Mutating a nanobody against a YjbQ family protein

The target was a YjbQ family protein from a Chloroflexota bacterium.

Target sequence: MTVRHEKITVPTTMREETIDITPRVKAAVTRAKVHEGFVAVTVAHTTAAVFVNENADPDVQKDLLTALERMVPRDAKYAHAEGNGPAHVKAVLVGNSVTLAIRNAEVELGTWQGLYFVELDGPRERTATITVIGD

Starting nanobody, numbered sequentially along the chain: EVQLVESGGGLVQTGDSLRLSCAASGSDFSYAIMAWFRQAPGKQRELVARVDYKGIAAYADFAKVRFTISRDTAKQTVYLQMSSLRPEDTAVYYCAVFDVTPDYWGQGTQVTVSS

Structure prediction before any mutation:
């Protein structure tokens, strides 16, 4: 049983944006030499998140951010004093972790799936932790 | 040993162009994010642009119109084409590579834009 933790830096340029981290997660699985198990990507930040979505049409991520803004508008009233309340809410809606199976030394992703980091209160230097567990 | 070797800086006039290069060696960075940062005297370091493994670029607001980042994956080299340079672009420009921590940084190349 192997348990391996790696950290990646995700530098962001905009208040909100998505960043494809798929190959960095796949590389972590390769480095861990795990053939069967799980990989988890976790974000300790309260204004950023991770998710799996289509990784072929970039407009899918644009639509995601547009929909999140409609659900949690920046111009609504929030009690949080620092003014980034919408970013905290959006981060909870998206979630702070993704877990994927490892089969035959590969991260189990559908043909169209990729892993994304989403910035909701940038620009910032963000981090994510990649944890690989298995045999 | 990982090395990032920057080049292309110098003294230029307002309105000129420069192309910065940074060659990374000592590891496979095919899937890393490559980036340029800058630091002007008395200022905090700021991200100028980044480019991912597919060549998808992102820019700070001040750089969107005048700067272009690109990479040559086979050479493990990242470029910053800067045009219409202004005195406020004067800074030390740093190449950075983000794969697994620790992150790697070049030594910096000075860009000075005179009136």
């Amino acid at each position: 049983m192997t348990v391996r933790h790696e950290k990646i830096t995700v530098p962001t340029t905009m208040r909100e944006e998505t960043i494809d981290i798929t190959p960095r997660v796949k590389a972590a699985v390769t480095r861990a030499k795990v053939h069967e198990g799980f990989v988890a990507v976790t974000v300790a930040h309260t204004t950023a998140a991770v998710f799996v979505n289509e990784n072929a049409d970039p407009d899918v991520q644009k639509d995601l951010l547009t929909a999140l803004e409609r659900m949690v508008p920046r111009d609504a009233k929030y009690a949080h004093a620092e003014g980034n309340g919408p970013a905290h809410v959006k981060a909870v809606l998206v979630g702070n972790s993704v877990t994927l199976a490892i089969r035959n030394a590969e991260v189990e992703l559908g043909t169209w799936q990729g892993l994304y980091f989403v910035e909701l209160d940038g620009p910032r230097e963000r981090t994510a932790t990649i944890t690989v567990i298995g045999d | 040993e990982v090395q990032l070797v920057e080049s292309g800086g110098g003294l230029v006039q307002t309105g000129d162009s420069l192309r910065l290069s940074c060659a990374a060696s000592g590891s496979d960075f095919s899937y890393a994010i490559m980036a340029w940062f800058r630091q002007a005297p008395g200022k905090q370091r700021e991200l100028v642009a980044r480019v991912d493994y597919k060549g998808i670029a992102a820019y700070a607001d001040f750089a969107k119109v005048r700067f272009t980042i690109s990479r040559d994956t086979a050479k493990q080299t990242v470029y910053l084409q800067m045009s219409s340079l202004r005195p406020e672009d004067t800074a030390v420009y740093y190449c950075a590579v983000f794969d697994v921590t620790p992150d790697y940084w070049g030594q910096g190349t000075q860009v000075t834009v005179s009136s």

Nothing was measured in the laboratory: all structures and effects on binding are a model's predictions.

The first trial made Y31R in CDR1 and R50I in CDR2 of the starting design, the initial reference. Predicted binding was greatly reduced, and the variant could not be placed reliably on the target. Y31 had rested against target P23. R50 had formed a salt bridge with target E17, hydrogen-bonded to the P11 backbone and lain against I19. Isoleucine can make neither polar interaction, which may explain the loss, though either mutation could be responsible.

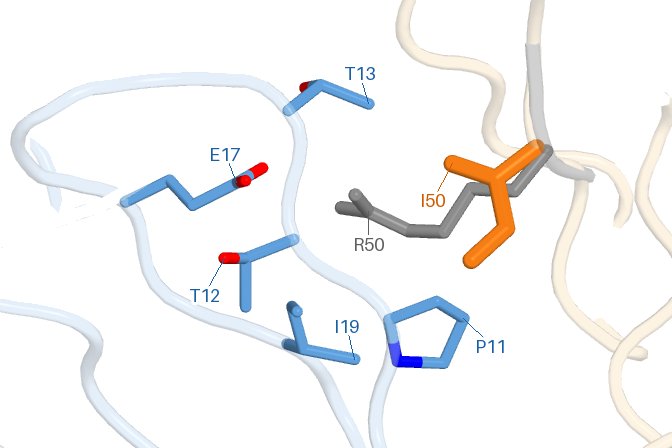
R50I overlaid on the earlier design's pose near target P11, E17 and I19, with the old side chain gray, the new one orange and target residues blue. The close-ups each come from a single predicted structure, whose polar contacts are dashed; a bond that most other predictions lack is treated as absent in the text.

Trial 2 combined K54H and A58N in CDR2, and was predicted to destabilize the complex severely. No dependable binding geometry emerged. K54 had paired with target D20 and hydrogen-bonded to N55, whereas A58 had only grazed T13 and E17. Histidine is shorter than lysine and mostly neutral, so it probably could not sustain the salt bridge.

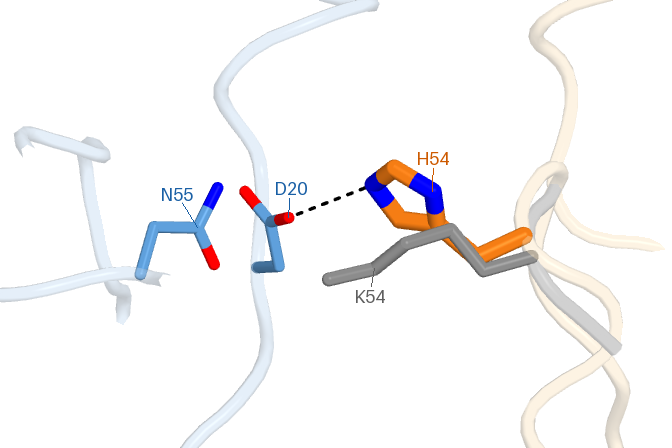
K54H with target D20 and N55.

Trial 3 introduced Y53F in CDR2 and T101S in CDR3, and predicted binding improved. F53 lost the tyrosine's hydrogen bond to target D20 but still lay against D20 and P23. T101 had been hydrogen-bonded to the backbone of K7, on a target strand; S101 instead bonded to E6 and, through its own backbone, to target R31. Removing threonine's methyl group may have let the loop settle differently. This variant became the reference.

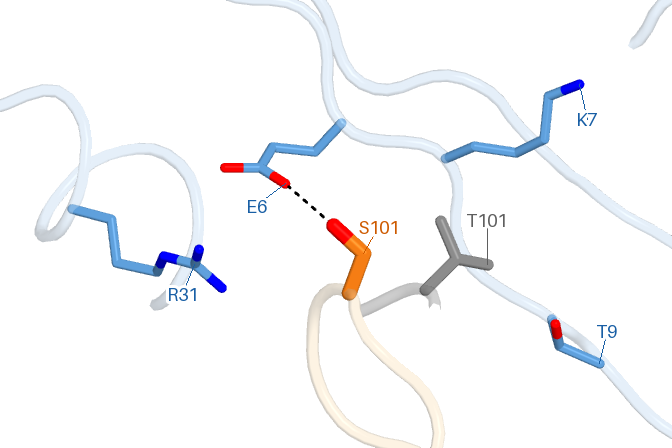
T101S with target E6, K7, T9 and R31.

With Y31R and K54H together in trial 4, predicted binding fell sharply. The model found no convincing complex, putting in doubt both Y31's contact with target P23 and K54's salt bridge to D20. Each mutation had now appeared in two heavy losses, but neither had been tested alone.

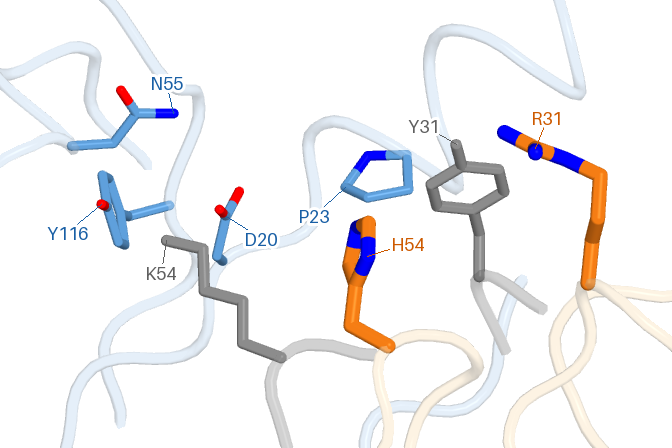
K54H and Y31R with target D20, P23 and N55.

Trial 5 paired F53Y with F98L in CDR3 and left predicted binding essentially unchanged. Y53 recovered its hydrogen bond to target D20, while the smaller L98 kept P11 but lost T9. Elsewhere, binder F37 reached target P11, K54 and S101 bonded to the backbones of target N55 and K7 respectively, and L47 lost target T13. Gains and losses may have cancelled, and the reference stayed.

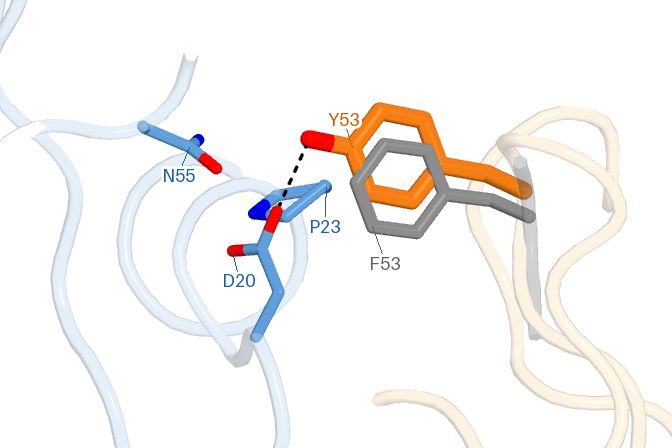
F53Y with target D20, P23 and N55.

In trial 6, F53Y came with I33L in CDR1, and the pair was predicted to stabilize the complex. In the reference, I33 only brushed target I19 and R24; leucine, which branches farther from the backbone, reached the nonpolar ring of P11. Y53 again bonded to target D20, and K54 added a bond to the N55 backbone. F53Y had brought no net gain in trial 5, which hints at a role for leucine, although F98L clouded that comparison. The new reference was the starting design plus I33L and T101S.

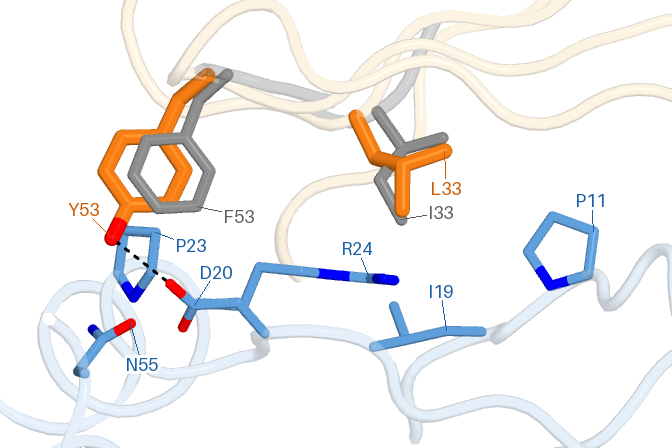
F53Y and I33L with target P11, D20, P23 and R24.

Trial 7 tested F98P and S101A, and predicted binding was much reduced. The variant's placement was too uncertain to interpret. Proline removed the aromatic ring that had covered target T9 and P11 and may also have distorted CDR3, while alanine lacked the hydroxyl that had bonded to E6.

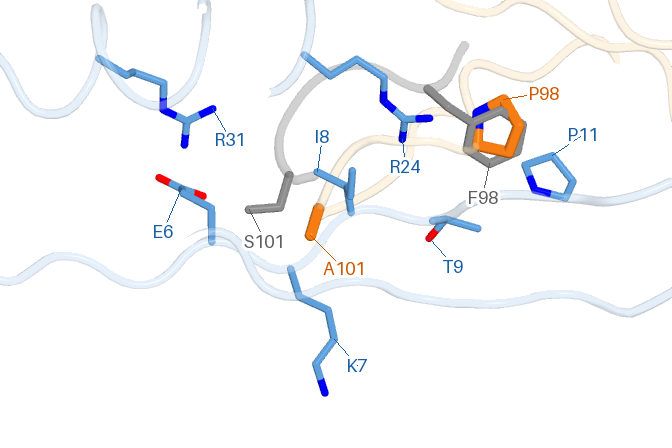
S101A and F98P overlaid on the earlier design's pose near target E6, T9, P11 and R31.

Y53W and S101T, in trial 8, were predicted to destabilize the complex. W53 kept target P23 but lost D20, and neighbouring K54 lost its hydrogen bonds to N55, suggesting that the larger ring disturbed this polar patch. T101 returned to target K7 at the expense of E6 and R31, and V100 lost A27. New contacts from L33 and F98 to target R24 evidently did not compensate.

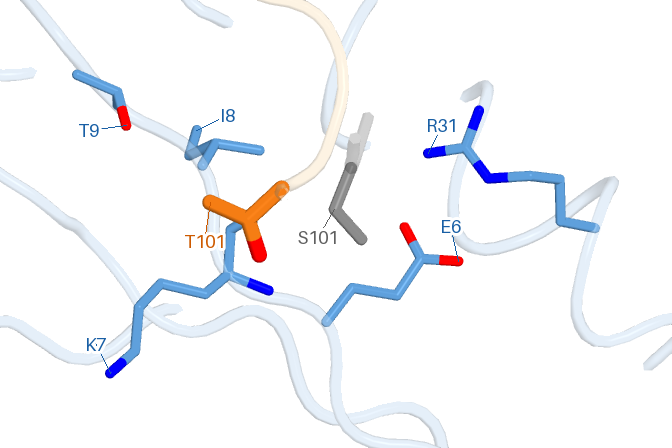
S101T with target E6, K7, T9 and R31.

Trial 9 made L33G and S101N, with a large drop in predicted binding. The model could not settle on a bound arrangement. Glycine left no side chain to meet target P11, and asparagine changed the size and bonding geometry of the group next to E6. Either could have mattered.

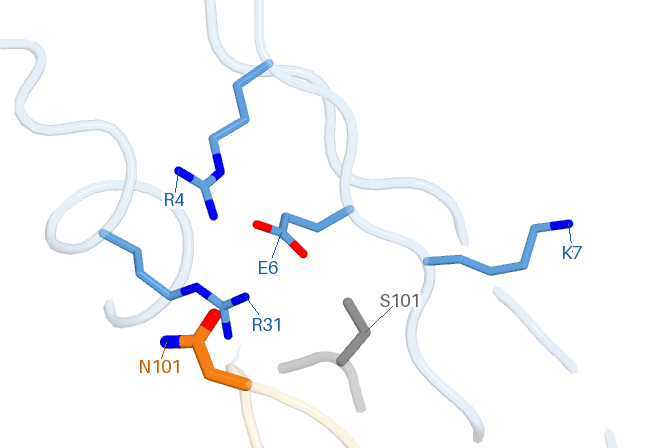
S101N overlaid on the earlier design's pose near target E6, K7 and R31.

Trial 10 changed the same positions with L33V and S101K, and predicted binding was again greatly reduced. The shorter V33 lost target P11 and only skimmed R24. K101 lay along target K7 with a backbone hydrogen bond, bringing like charges close and forming no salt bridge with E6. V100 also lost target A27 and A28, and K54 lost a bond to N55. Position 33 seemed to need leucine's reach, though both trials that shortened it also altered position 101.

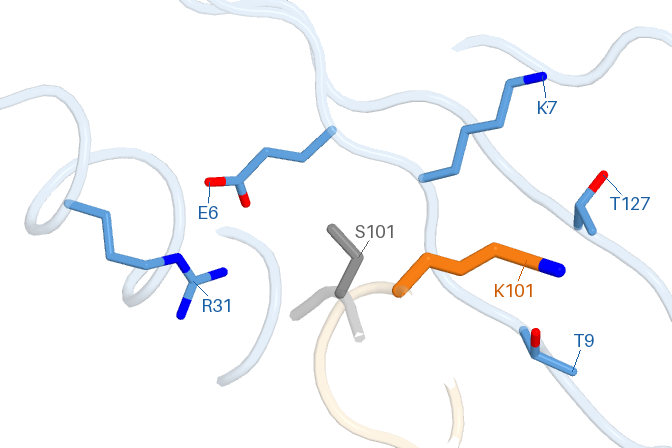
S101K with target E6, K7, T9 and R31.

After V100H and S101W in trial 11, predicted binding was about the same. V100 had touched target E6 and the helix residues A27, A28 and R31; histidine kept only R31, adding a hydrogen bond to it. W101 gave up serine's bonds but spread over target K7, I8 and T127, bonding to T9 and the K7 backbone. L33 gained target R24 as D99 lost its bond there. More strand contact may have offset less helix contact, and the reference was kept.

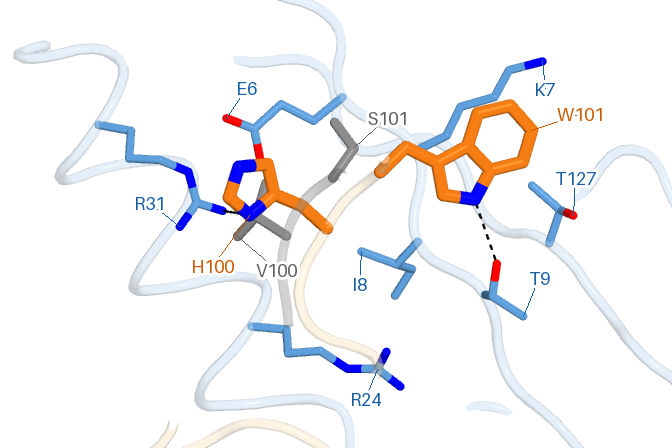
V100H and S101W with target K7, I8, T9, R31 and T127.

Trial 12 combined Y31D with S101T and reduced predicted binding. D31 still touched target P23, but a small charged group is probably a poorer partner for proline than an aromatic ring. T101 once more traded target E6 and R31 for K7. Trials 3, 8 and 12 all favored the design with serine over the one with threonine, though always alongside another mutation.

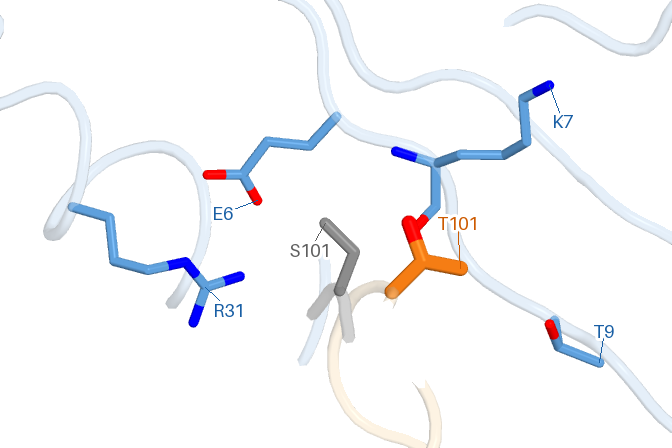
S101T beside target E6, K7, T9 and R31.

Trial 13 brought in Y31W and the CDR3 mutation D99L, which together were predicted to stabilize the complex. W31 offered target P23 a broader ring. D99 had bonded to target R24 through its backbone, with no salt bridge, so its charge was apparently dispensable. Leucine kept that bond and added side-chain contact with R24 and A27, plausibly burying more of the helix surface. S101 exchanged its bond to target E6 for bonds to the K7 backbone. Both mutations were carried into the reference.

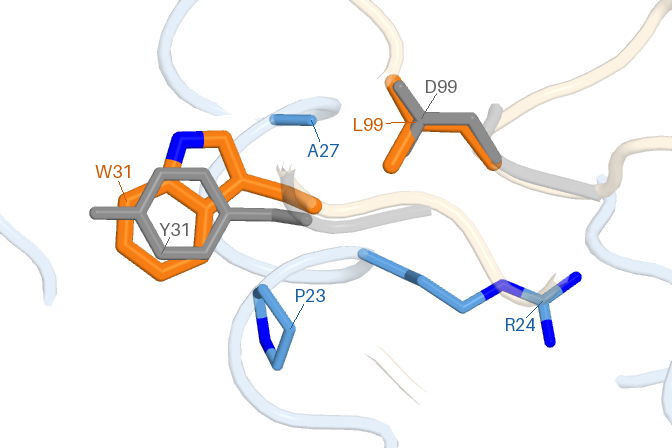
D99L and Y31W with target P23, R24 and A27.

F98W and V100Y enlarged two CDR3 residues in trial 14, and predicted binding dropped steeply. No trustworthy complex was obtained. F98 had fitted against target T9 and P11, and V100 between E6 and the helix, so crowding is a reasonable but unconfirmed explanation.

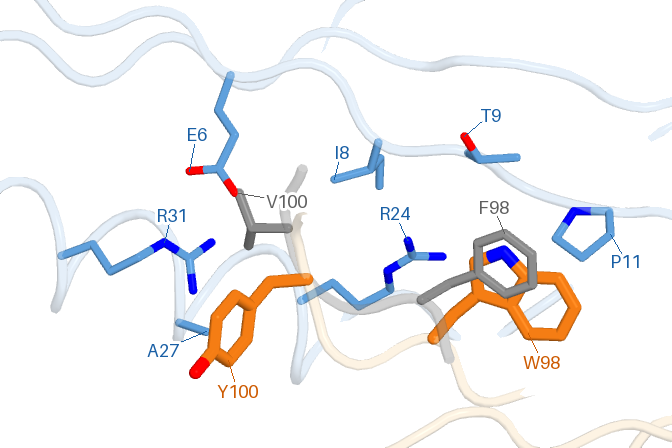
V100Y and F98W with target E6, T9, P11, A27 and R31.

Trial 15, with R50A and L99Y, was predicted to destabilize the complex. Y99 preserved leucine's contacts with target R24 and A27. A50, however, lost the E17 salt bridge and the contacts with target P11 and I19, and S101 lost its bonds to the K7 backbone. Removing the arginine was the likelier cause, consistent with trial 1.

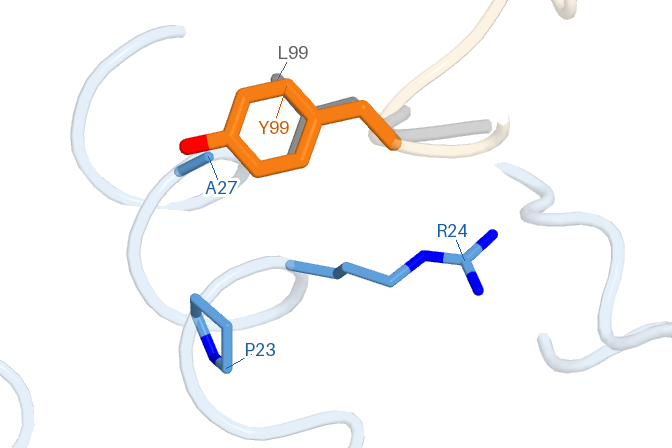
L99Y with target P23, R24 and A27.

Y53H and S101W produced no clear change in predicted binding in trial 16. H53 stayed against target D20 and P23 without the hydrogen bond. W101 kept its backbone bonds to target K7 and R31 and added contact with I8 and a bond to T9, while L33 slipped off P11. As in trial 11, there seemed to be room for tryptophan along the strand, but the reference was retained.

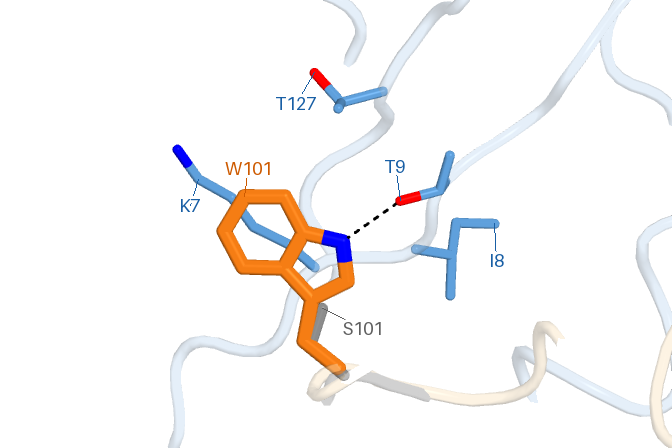
S101W with target K7, I8, T9 and T127.

Trial 17 made Y59S in CDR2 and L99R, and predicted binding was reduced. Position 59 hardly met target T13 with either side chain. R99 lost leucine's hold on target R24 and A27, perhaps repelled by R24's positive charge. W31 picked up those two residues, and R50 swapped its bond to target P11 for one to T13, while V100 lost A27 and S101 lost a backbone bond to K7.

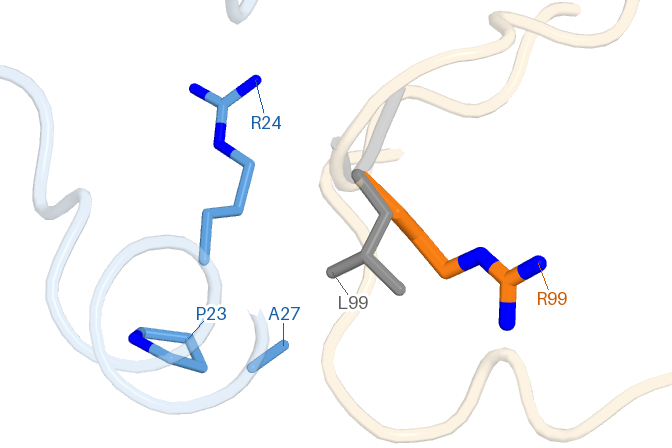
L99R with target P23, R24 and A27.

The best design overall was that of trial 13, carrying Y31W, I33L, D99L and T101S. Its predicted binding was greatly improved over the start, and its interface was modelled with confidence.

Final sequence: EVQLVESGGGLVQTGDSLRLSCAASGSDFSWALMAWFRQAPGKQRELVARVDYKGIAAYADFAKVRFTISRDTAKQTVYLQMSSLRPEDTAVYYCAVFLVSPDYWGQGTQVTVSS

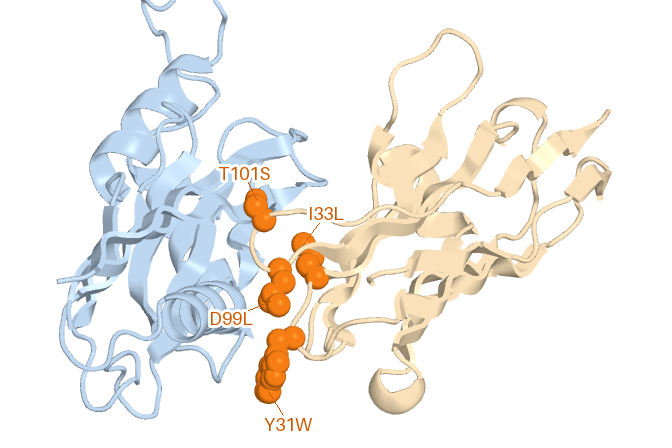
The whole final complex, with the target pale blue, the binder pale orange and side chains that differ from the start as orange spheres.

Because mutations came in pairs, the preferences at single positions are inferences. Against the target's acidic residues, the predictions favor long, positive side chains: binder R50 for E17 and K54 for D20. Beside them, an aromatic residue at 53, tyrosine in the best design, covers target D20 and P23. They also favor nonpolar cover for the two target prolines, with binder W31 on P23 and L33 and F98 on P11, supported by framework residues F37 and L47.

In CDR3, the predictions favor leucine at 99 against target R24 and A27, and compact valine at 100 against A27, A28 and R31. Position 101 binds the strand around target K7 and suits serine, with tryptophan tolerated, while binder D103 bonds to target T9. They argue against replacing R50 or K54, shortening L33, placing a charge at 31, using tryptophan at 53, putting proline at 98 or enlarging 98 and 100 together. Arginine at 99 and threonine, lysine, alanine or asparagine at 101 were also among the changes disfavored.